# Side-chain chemistry at a minibinder interface with a DUF2019 protein

The site on this DUF2019 domain-containing protein from Flavobacteriaceae poses a mixed chemical problem. Aromatic rings and methionines lie among glutamines and charged side chains, on both helices and loops, so a binder has to meet oily and water-loving groups with one surface. All structures and effects on binding described here are computed by a structure prediction model, and are plausible estimates rather than measurements.

Target sequence: MHFENINQAKKELVEAILIQHKALLEDDDKTQENSINRAFKIDEYITQNFDLKEMKDLLMYNDPGVKSWIANMLLPIYEDISLEILNNIYKQNIPFISMSARAMFCKWKNEPISFD

Starting minibinder, 88 residues: QSAEELLDEFRKKIKKKRKIVEKKKEEEDDEELEEQLSILLDLYFVIGYAFPTNNEKLLRAAIELADAEDPEEFKEKKKEVVDVLNEL

Modelled complex:
């Protein structure tokens, strides 16, 4: 896996996240598996090869799935804003995404996770 | 079994549960089964986003939850999943 620059990697990460979420909602197992695996590989590549500070603008992306993924990714360097984003997404009660945001929040804060 | 194989098995169990829910919905709505499916999908997303590594114990508990046959068994297996989540 290789990206010429972080902007190419950012675009492809966002695309993989969006495809993964749509495939999950549509019960498309193969697409969902391929796209989430791709998202993780791009995430790892960015973390290893680029400056994570350059991901900050994606915290404002107009999609809660992308926002929660990026907030989780940036917790080590933008803790306060990332936790605020994860909590706000949890409060929106968005299927699947809000519970994942809560789990990421609780794991980071070392707080108990529950499914009501 | 590898974590990838366990995740695939969990996804297949979710797909089987979804088919059962859809078939049941043709006859009558079953709010319990729909809630069970929603919880399993939430858990699948939680595992992928928050616990992507070192998750074999969690995945085994999730598979058992997906296999639960009645509401009381599902409730017990859900508690076991939550306990495992909070160990990680």
């Amino acid at each position: 896996m290789h990206f010429e620059n972080i902007n190419q990697a950012k675009k492809e990460l966002v695309e993989a996240i969006l495809i993964q979420h749509k495939a999950l909602l549509e019960d498309d197992d193969k697409t969902q598996e391929n796209s989430i695996n791709r998202a993780f590989k791009i995430d790892e590549y960015i973390t290893q090869n680029f400056d994570l500070k350059e991901m900050k603008d994606l915290l404002m992306y107009n999609d809660p799935g992308v926002k929660s993924w990026i907030a989780n990714m940036l917790l080590p360097i933008y803790e306060d804003i990332s936790l605020e984003i994860l909590n706000n997404i949890y409060k929106q009660n968005i299927p699947f995404i809000s519970m994942s945001a809560r789990a990421m929040f609780c794991k980071w804060k070392n707080e108990p996770i529950s499914f009501d | 079994q590898s974590a990838e194989e366990l995740l695939d098995e969990f996804r297949k169990k979710i797909k089987k549960k979804r088919k059962i829910v859809e078939k049941k919905k043709e006859e009558e709505d079953d709010e319990e089964l729909e809630e069970q499916l929603s919880i399993l999908l939430d858990l699948y997303f939680v595992i992928g986003y928050a616990f992507p590594t070192n998750n074999e114990k969690l995945l085994r508990a999730a598979i058992e939850l997906a296999d639960a046959e009645d509401p009381e068994e599902f409730k017990e297996k859900k508690k076991e999943v939550v306990d495992v989540l909070n160990e990680l």

Binder helix 1 faces the target's acidic D27, D29 and E33, while helix 2 crosses target L24, F96 and M99. The following loop reaches target F40 and K107, and helix 4 lies against the target's C-terminal tail. Every mutation is made in the binder, on the best design so far, called the template.

## Helix 2 and the adjoining loop

If the binder is given F51D, it is predicted to bind the target far worse. In the template, this loop phenylalanine rests against target K107 and I113. Aspartate could in principle pair with the lysine, but the mutant cannot be placed reliably on the target, which suggests that a charge is no substitute for the ring's nonpolar surface.

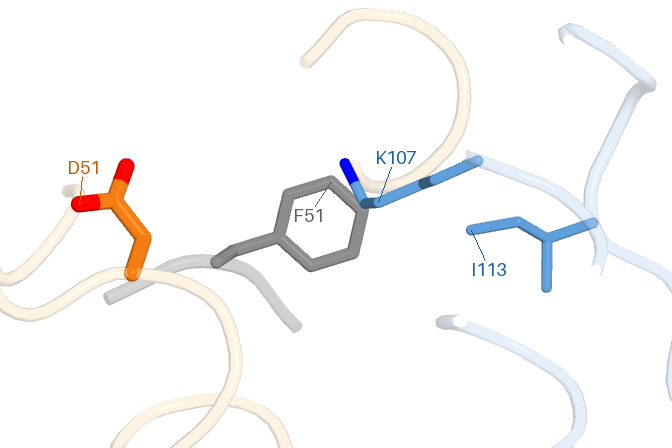
F51D, with the old side chain in gray, the new one in orange, and target K107 and I113 in blue. Here and below, any dashes link polar atoms that lie close in one sampled model; a bond that most other predictions lack is treated as absent in the text.

Per the model, Y44H + K78L probably impairs recognition severely. Binder Y44 touches target L24 and hydrogen-bonds to Q32, while binder K78 meets target F115 and bonds to its backbone. Histidine has a shorter reach and leucine's side chain cannot donate a hydrogen bond, but no dependable complex emerges, and neither mutation can be blamed alone.

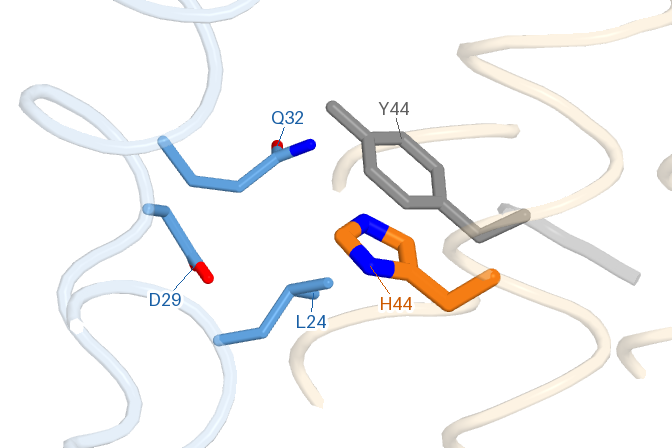
Y44H beside target L24, D29 and Q32.

Benchmarked against the template, the L41E mutant ranks higher for predicted binding. Both side chains lie against target F96, so the local contact does not explain the gain. Farther away, binder R11 exchanges its salt bridge to target E33 for bridges to D27 and D29, and binder I39 reaches target F115. L41E is carried forward.

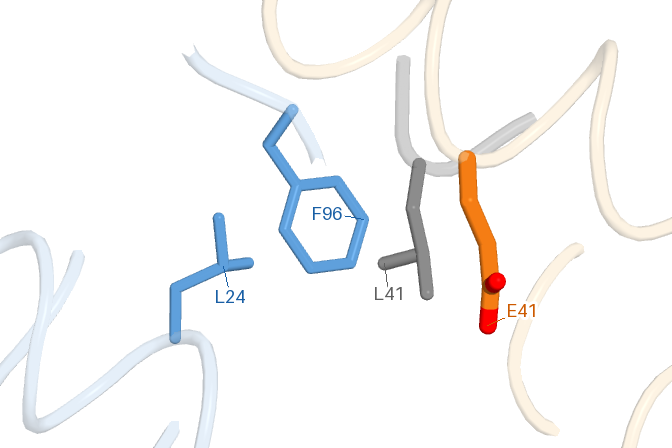
L41E beside target L24 and F96.

Given P52Y, the binder is expected to bind far worse. The loop proline sits against target F40, and with tyrosine the model finds no convincing arrangement of the two chains. The larger ring may not fit, or the loop may depend on proline's restricted backbone.

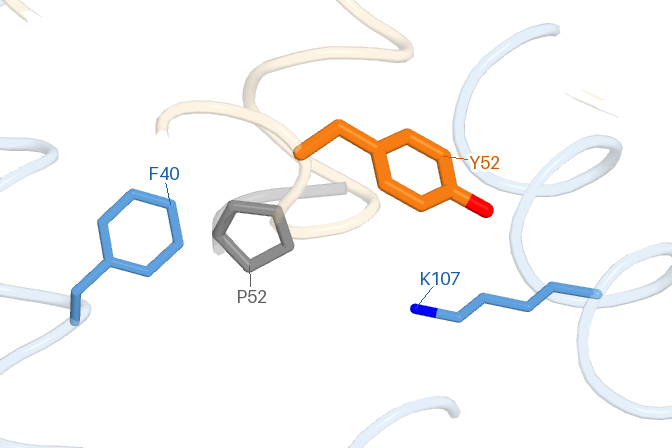
P52Y near target F40 and K107.

The model indicates that Y44L + Y49E greatly impairs recognition. The template's tyrosines hydrogen-bond to target Q32 and Q20 respectively, and binder Y49 also covers target I36, W69 and M104. A carboxylate among those nonpolar groups would plausibly be costly, although the mutant's position is uncertain and the two effects are not separated.

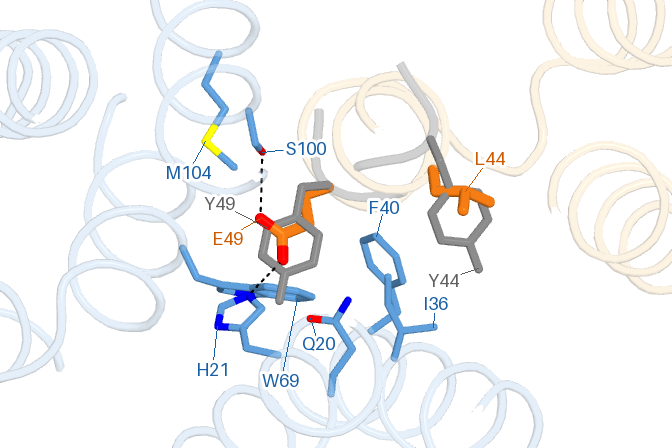
Y44L + Y49E, with target residues including Q20, I36, W69 and M104.

## Helix 4 and the middle of helix 2

Relative to the template, K78E ranks far lower for computed binding. In this template, binder K78 forms a salt bridge with D116, the target's last residue. Glutamate would turn that attraction into repulsion and put an acid near target F115, a possible reason why no trustworthy complex is obtained.

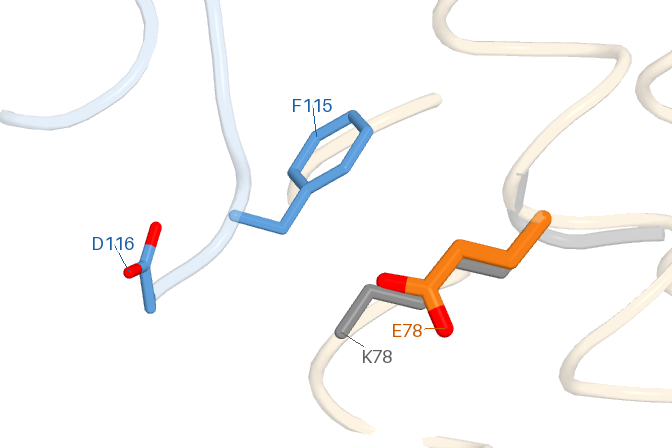
K78E near target F115 and D116.

If the same position is given K78F, the binder is predicted to bind far better. The salt bridge disappears, and the new ring settles against target M99 and F115. The binder shifts, so that its D42 hydrogen-bonds to the backbone of target F96 and M99, while its Y44 loses the bond to target Q32. Covering this nonpolar patch appears to be worth more than an ion pair. K78F joins the template.

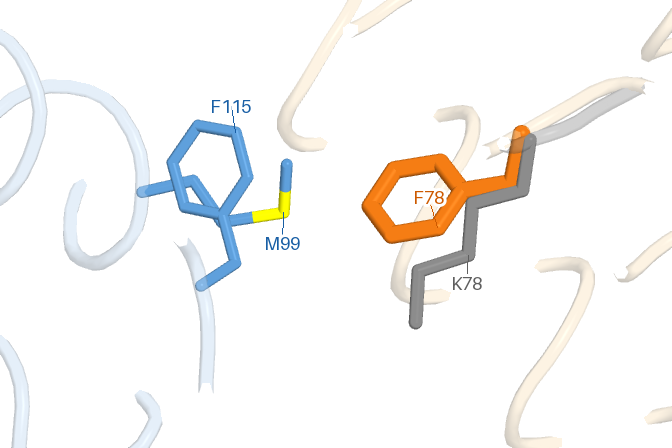
K78F with target M99 and F115, the old binder superimposed on the new pose.

Per the model, G48L probably enhances recognition. Glycine has no lasting contact here, whereas leucine grazes target Q20, Q32, I36 and F40. Binder Y44 regains its bond to target Q32, and binder F45 meets target H21. Since the direct contacts are light, part of the benefit may come from leucine's greater preference for a helix. G48L is retained.

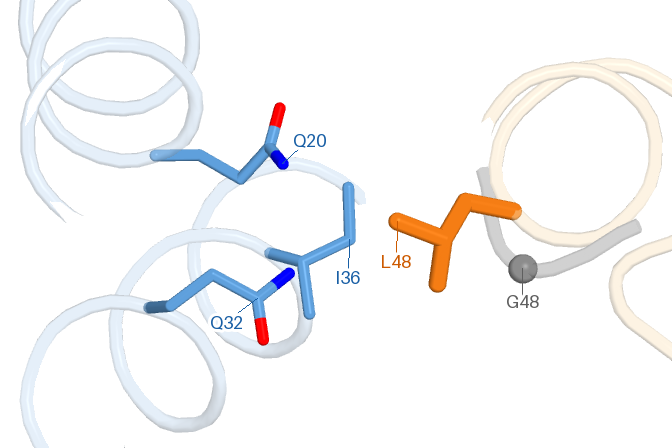
G48L with target Q20, Q32 and I36, the old binder superimposed on the new pose.

Set against this template, E4I + F45L ranks lower for predicted binding. Replacing binder E4 removes a like charge near target E33 but supplies no steady contact. At binder position 45, leucine keeps target L24 and F96 yet loses H21 and I97. That lost packing is a reasonable suspect, though this pair alone cannot establish it.

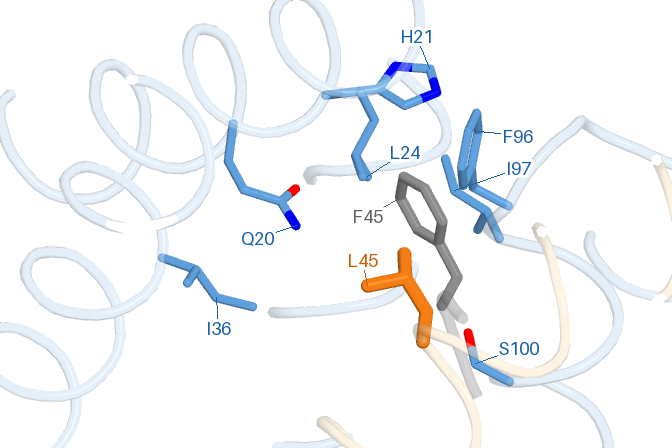
F45L among target residues including H21, L24, F96 and I97.

With F45I + L48N, the binder is expected to bind far worse. Isoleucine likewise misses target H21 and I97, and asparagine only skims target I36 and F40. The pair reduces nonpolar surface and introduces a polar residue that forms helices poorly; either effect could contribute.

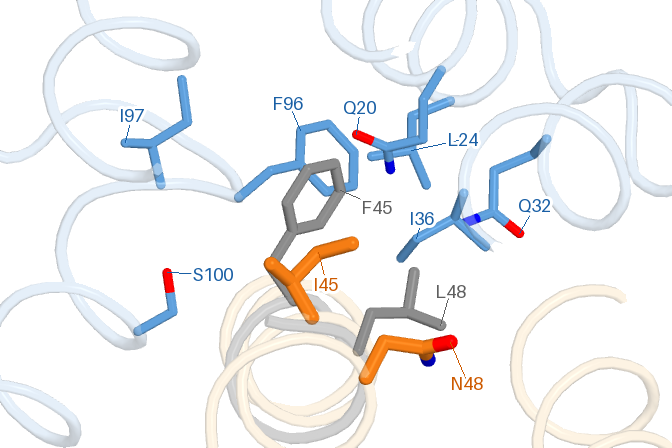
F45I + L48N, with target residues including L24, I36, F96 and I97.

According to the model, V82R probably impairs recognition markedly. The helix 4 valine lies against target F115, whereas arginine finds no consistent partner. Binder D42 and V46 come into contact with that ring, but the hydrogen bonds to target F96 and Q32 are lost. A compact nonpolar group seems better suited here than a long, charged one.

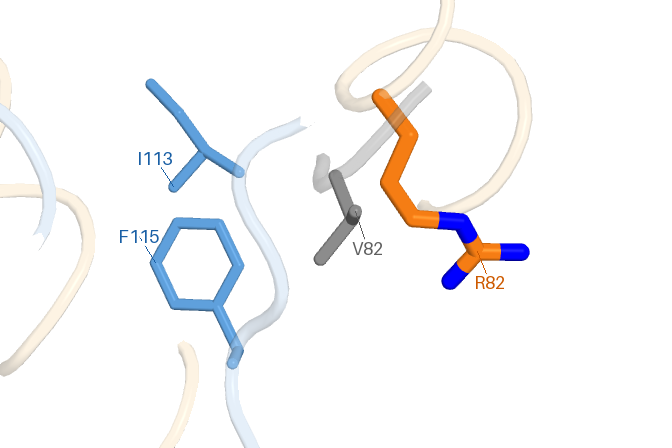
V82R beside target I113 and F115.

Compared with the template, F45L alone ranks lower for modelled binding. Contacts with target H21 and I97 again disappear, as does that between binder P52 and target F40. This mutation is therefore enough to lower the prediction without E4I, perhaps because leucine fills the ring's space incompletely.

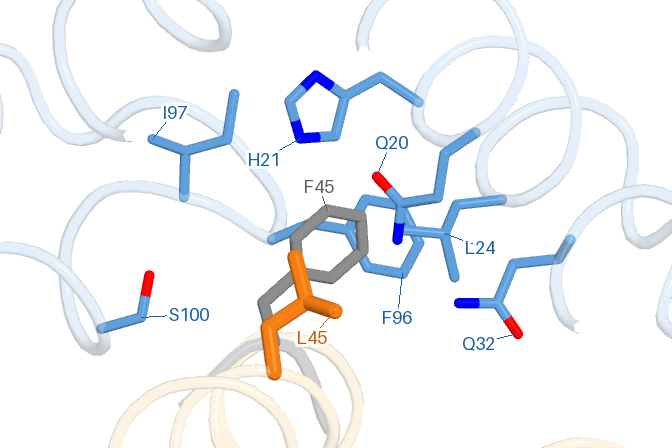
F45L with target residues including H21, L24, Q32 and I97.

If the binder is given Y44L + F45G, it is predicted to bind better. Both aromatic rings are removed, leaving binder L44 in faint contact with target L24 and F96, and binder G45 with target F96 and S100. Binder L48 now rests on target L24, and binder R11 takes over the hydrogen bond to target Q32 and forms a salt bridge with E33. Binder Y49, however, leaves target W69 and M104. Reduced bulk may let neighbouring residues seat differently, but neither mutation can be credited separately. Both enter the template.

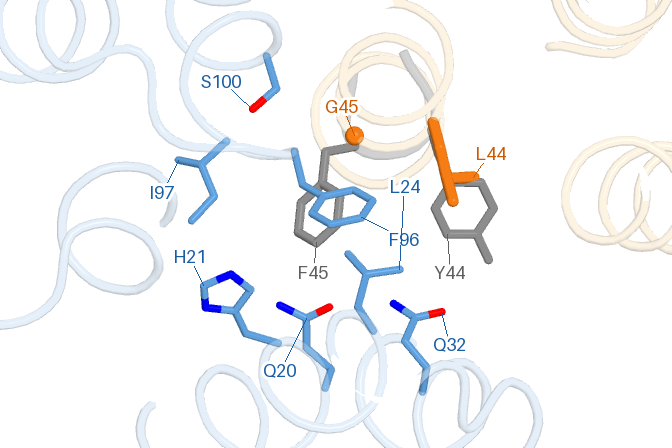
Y44L + F45G, with target residues including L24, Q32, F96 and S100.

Per the model, F78L probably leaves recognition intact. Leucine keeps target F115 but gives up M99, while binder L43 gains a contact with target F115 and binder V82 loses one. Nonpolar character thus seems to matter more than aromaticity. This also casts suspicion on histidine in the earlier Y44H + K78L mutant, although that had a different background. The template keeps F78.

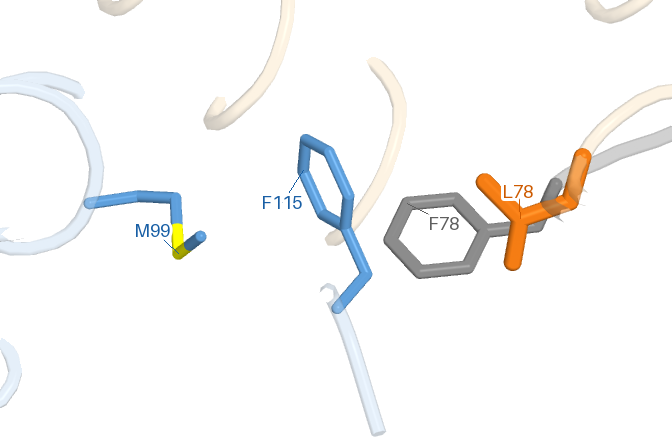
F78L beside target M99 and F115.

## The face opposite target residues F96 to K107

Benchmarked against the template, the E41L reversion ranks about equally for predicted binding. Either residue still touches target F96. Glutamate's earlier advantage apparently depends on the surrounding interface, which has since changed. E41 stays.

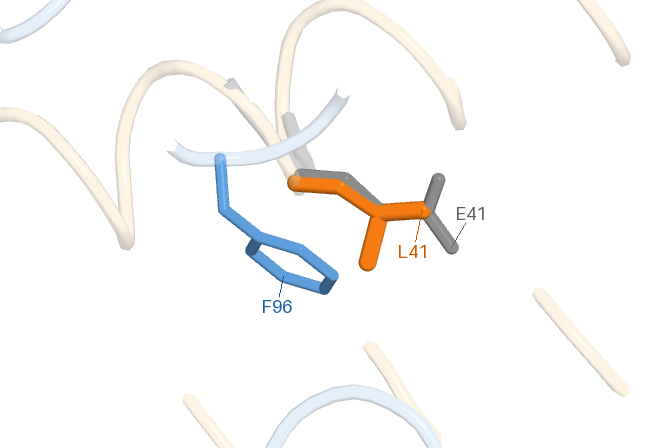
E41L beside target F96.

Given K15D + D42V, the binder is predicted to bind worse. On helix 1, a salt bridge to target D29 becomes a meeting of like charges. On helix 2, valine touches target M99 and F115 but cannot reproduce aspartate's hydrogen bond to the backbone of target F96. Each mutation removes a polar interaction, and their shares of the loss are unresolved.

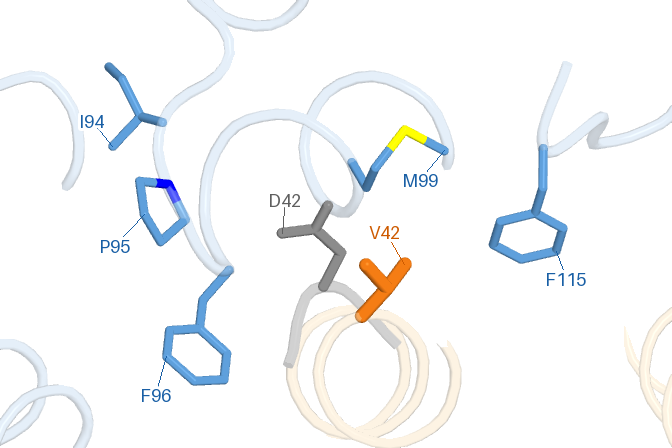
D42V, with target residues including F96, M99 and F115.

The model suggests that A50D leaves recognition essentially unchanged. Alanine bonds through its backbone to target K107; aspartate instead bonds to target S100 and lies against M104. Meanwhile, binder F51 loses touch with target K107 and I113, so gains and losses may cancel. The template keeps A50.

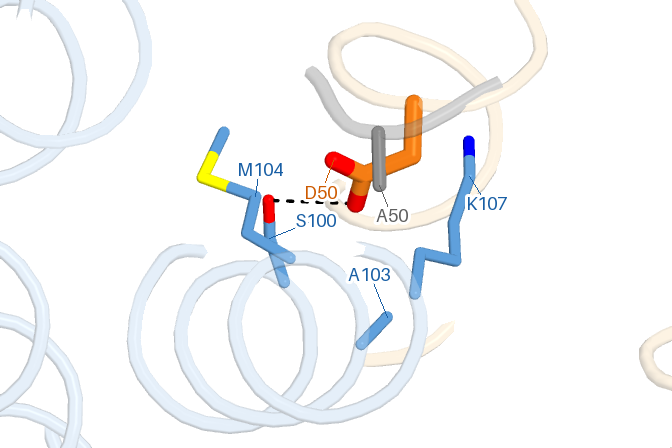
A50D among target S100, A103, M104 and K107.

Against the template, G45I ranks lower for computed binding. Isoleucine makes firmer contact than glycine, resting on target L24 and F96, but binder L48 loses target L24 and binder R11 loses its bridge to target E33. The branched side chain may obstruct the arrangement that glycine permits, so more local contact need not improve the whole interface.

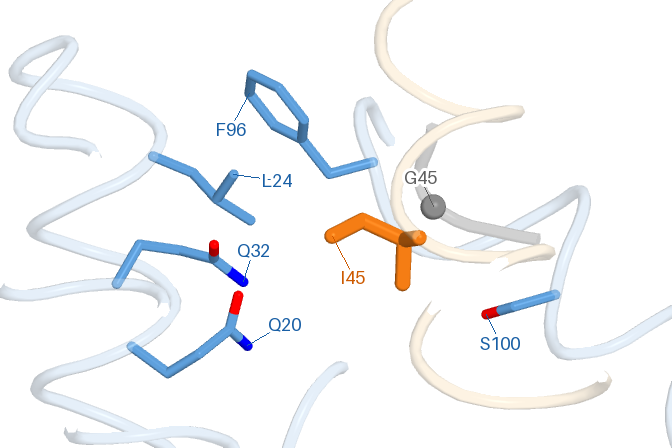
G45I, with target residues including L24, F96 and S100.

If the binder is given Y49T, it is expected to bind much as before. Tyrosine's hydrogen bond to target Q20 and its packing against Q20, I36 and S100 give way to a hydrogen bond with target S100. The ring appears dispensable in this background, perhaps because the new bond compensates. Y49 is retained.

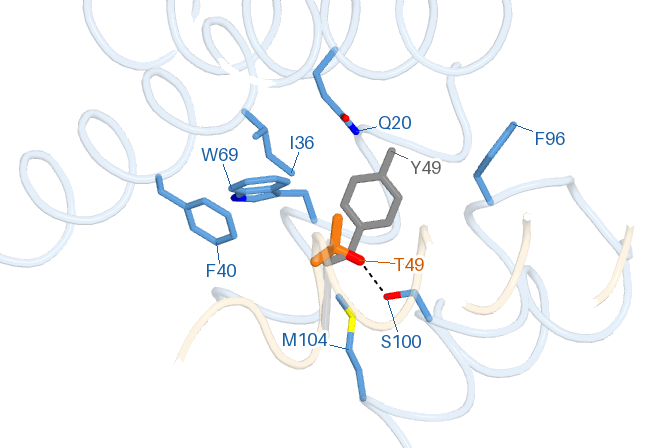
Y49T, with target residues including Q20, I36 and S100.

## The interface as a whole

The best design of the series carries L41E + Y44L + F45G + G48L + K78F. Its complex is modelled with confidence, and it ranks far above the starting design for predicted binding.

Final sequence: QSAEELLDEFRKKIKKKRKIVEKKKEEEDDEELEEQLSILEDLLGVILYAFPTNNEKLLRAAIELADAEDPEEFKEKFKEVVDVLNEL

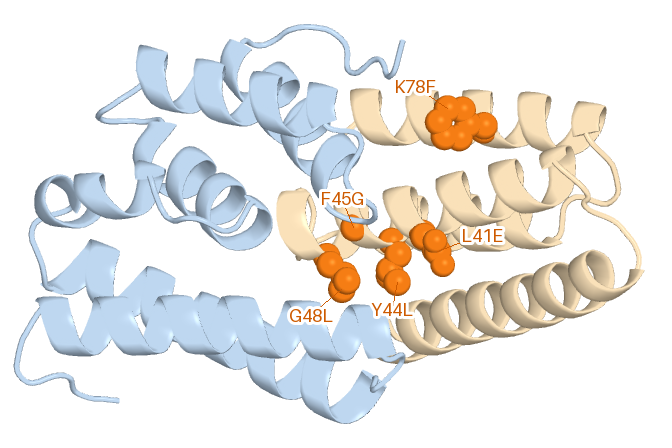
The final complex, with the target in pale blue, the binder in pale orange, and side chains that differ from the start as orange spheres.

The predictions favor nonpolar cover for the target's M99 and F115 patch, with phenylalanine or leucine at binder position 78 and valine at 82. They also favor keeping binder F51 and P52 in the loop. Along helix 2, they prefer leucine at 48 and the combination of L44 with G45. Binder position 45 follows no simple size rule, since leucine falls below phenylalanine in one background and isoleucine below glycine in another.

Around this packing, the preferred design directs basic binder residues R11, K15 and R18 at the target's acidic patch, and binder D42 at the backbone of target F96, although K15 and D42 are tested only together. Binder positions 41, 49 and 50 are more forgiving in the final background, accepting leucine, threonine and aspartate respectively. The changes to avoid, on these predictions, are an acid at binder position 51 or 78, arginine at 82, tyrosine at 52, a branched aliphatic residue at 45, and the joint loss of K15 and D42.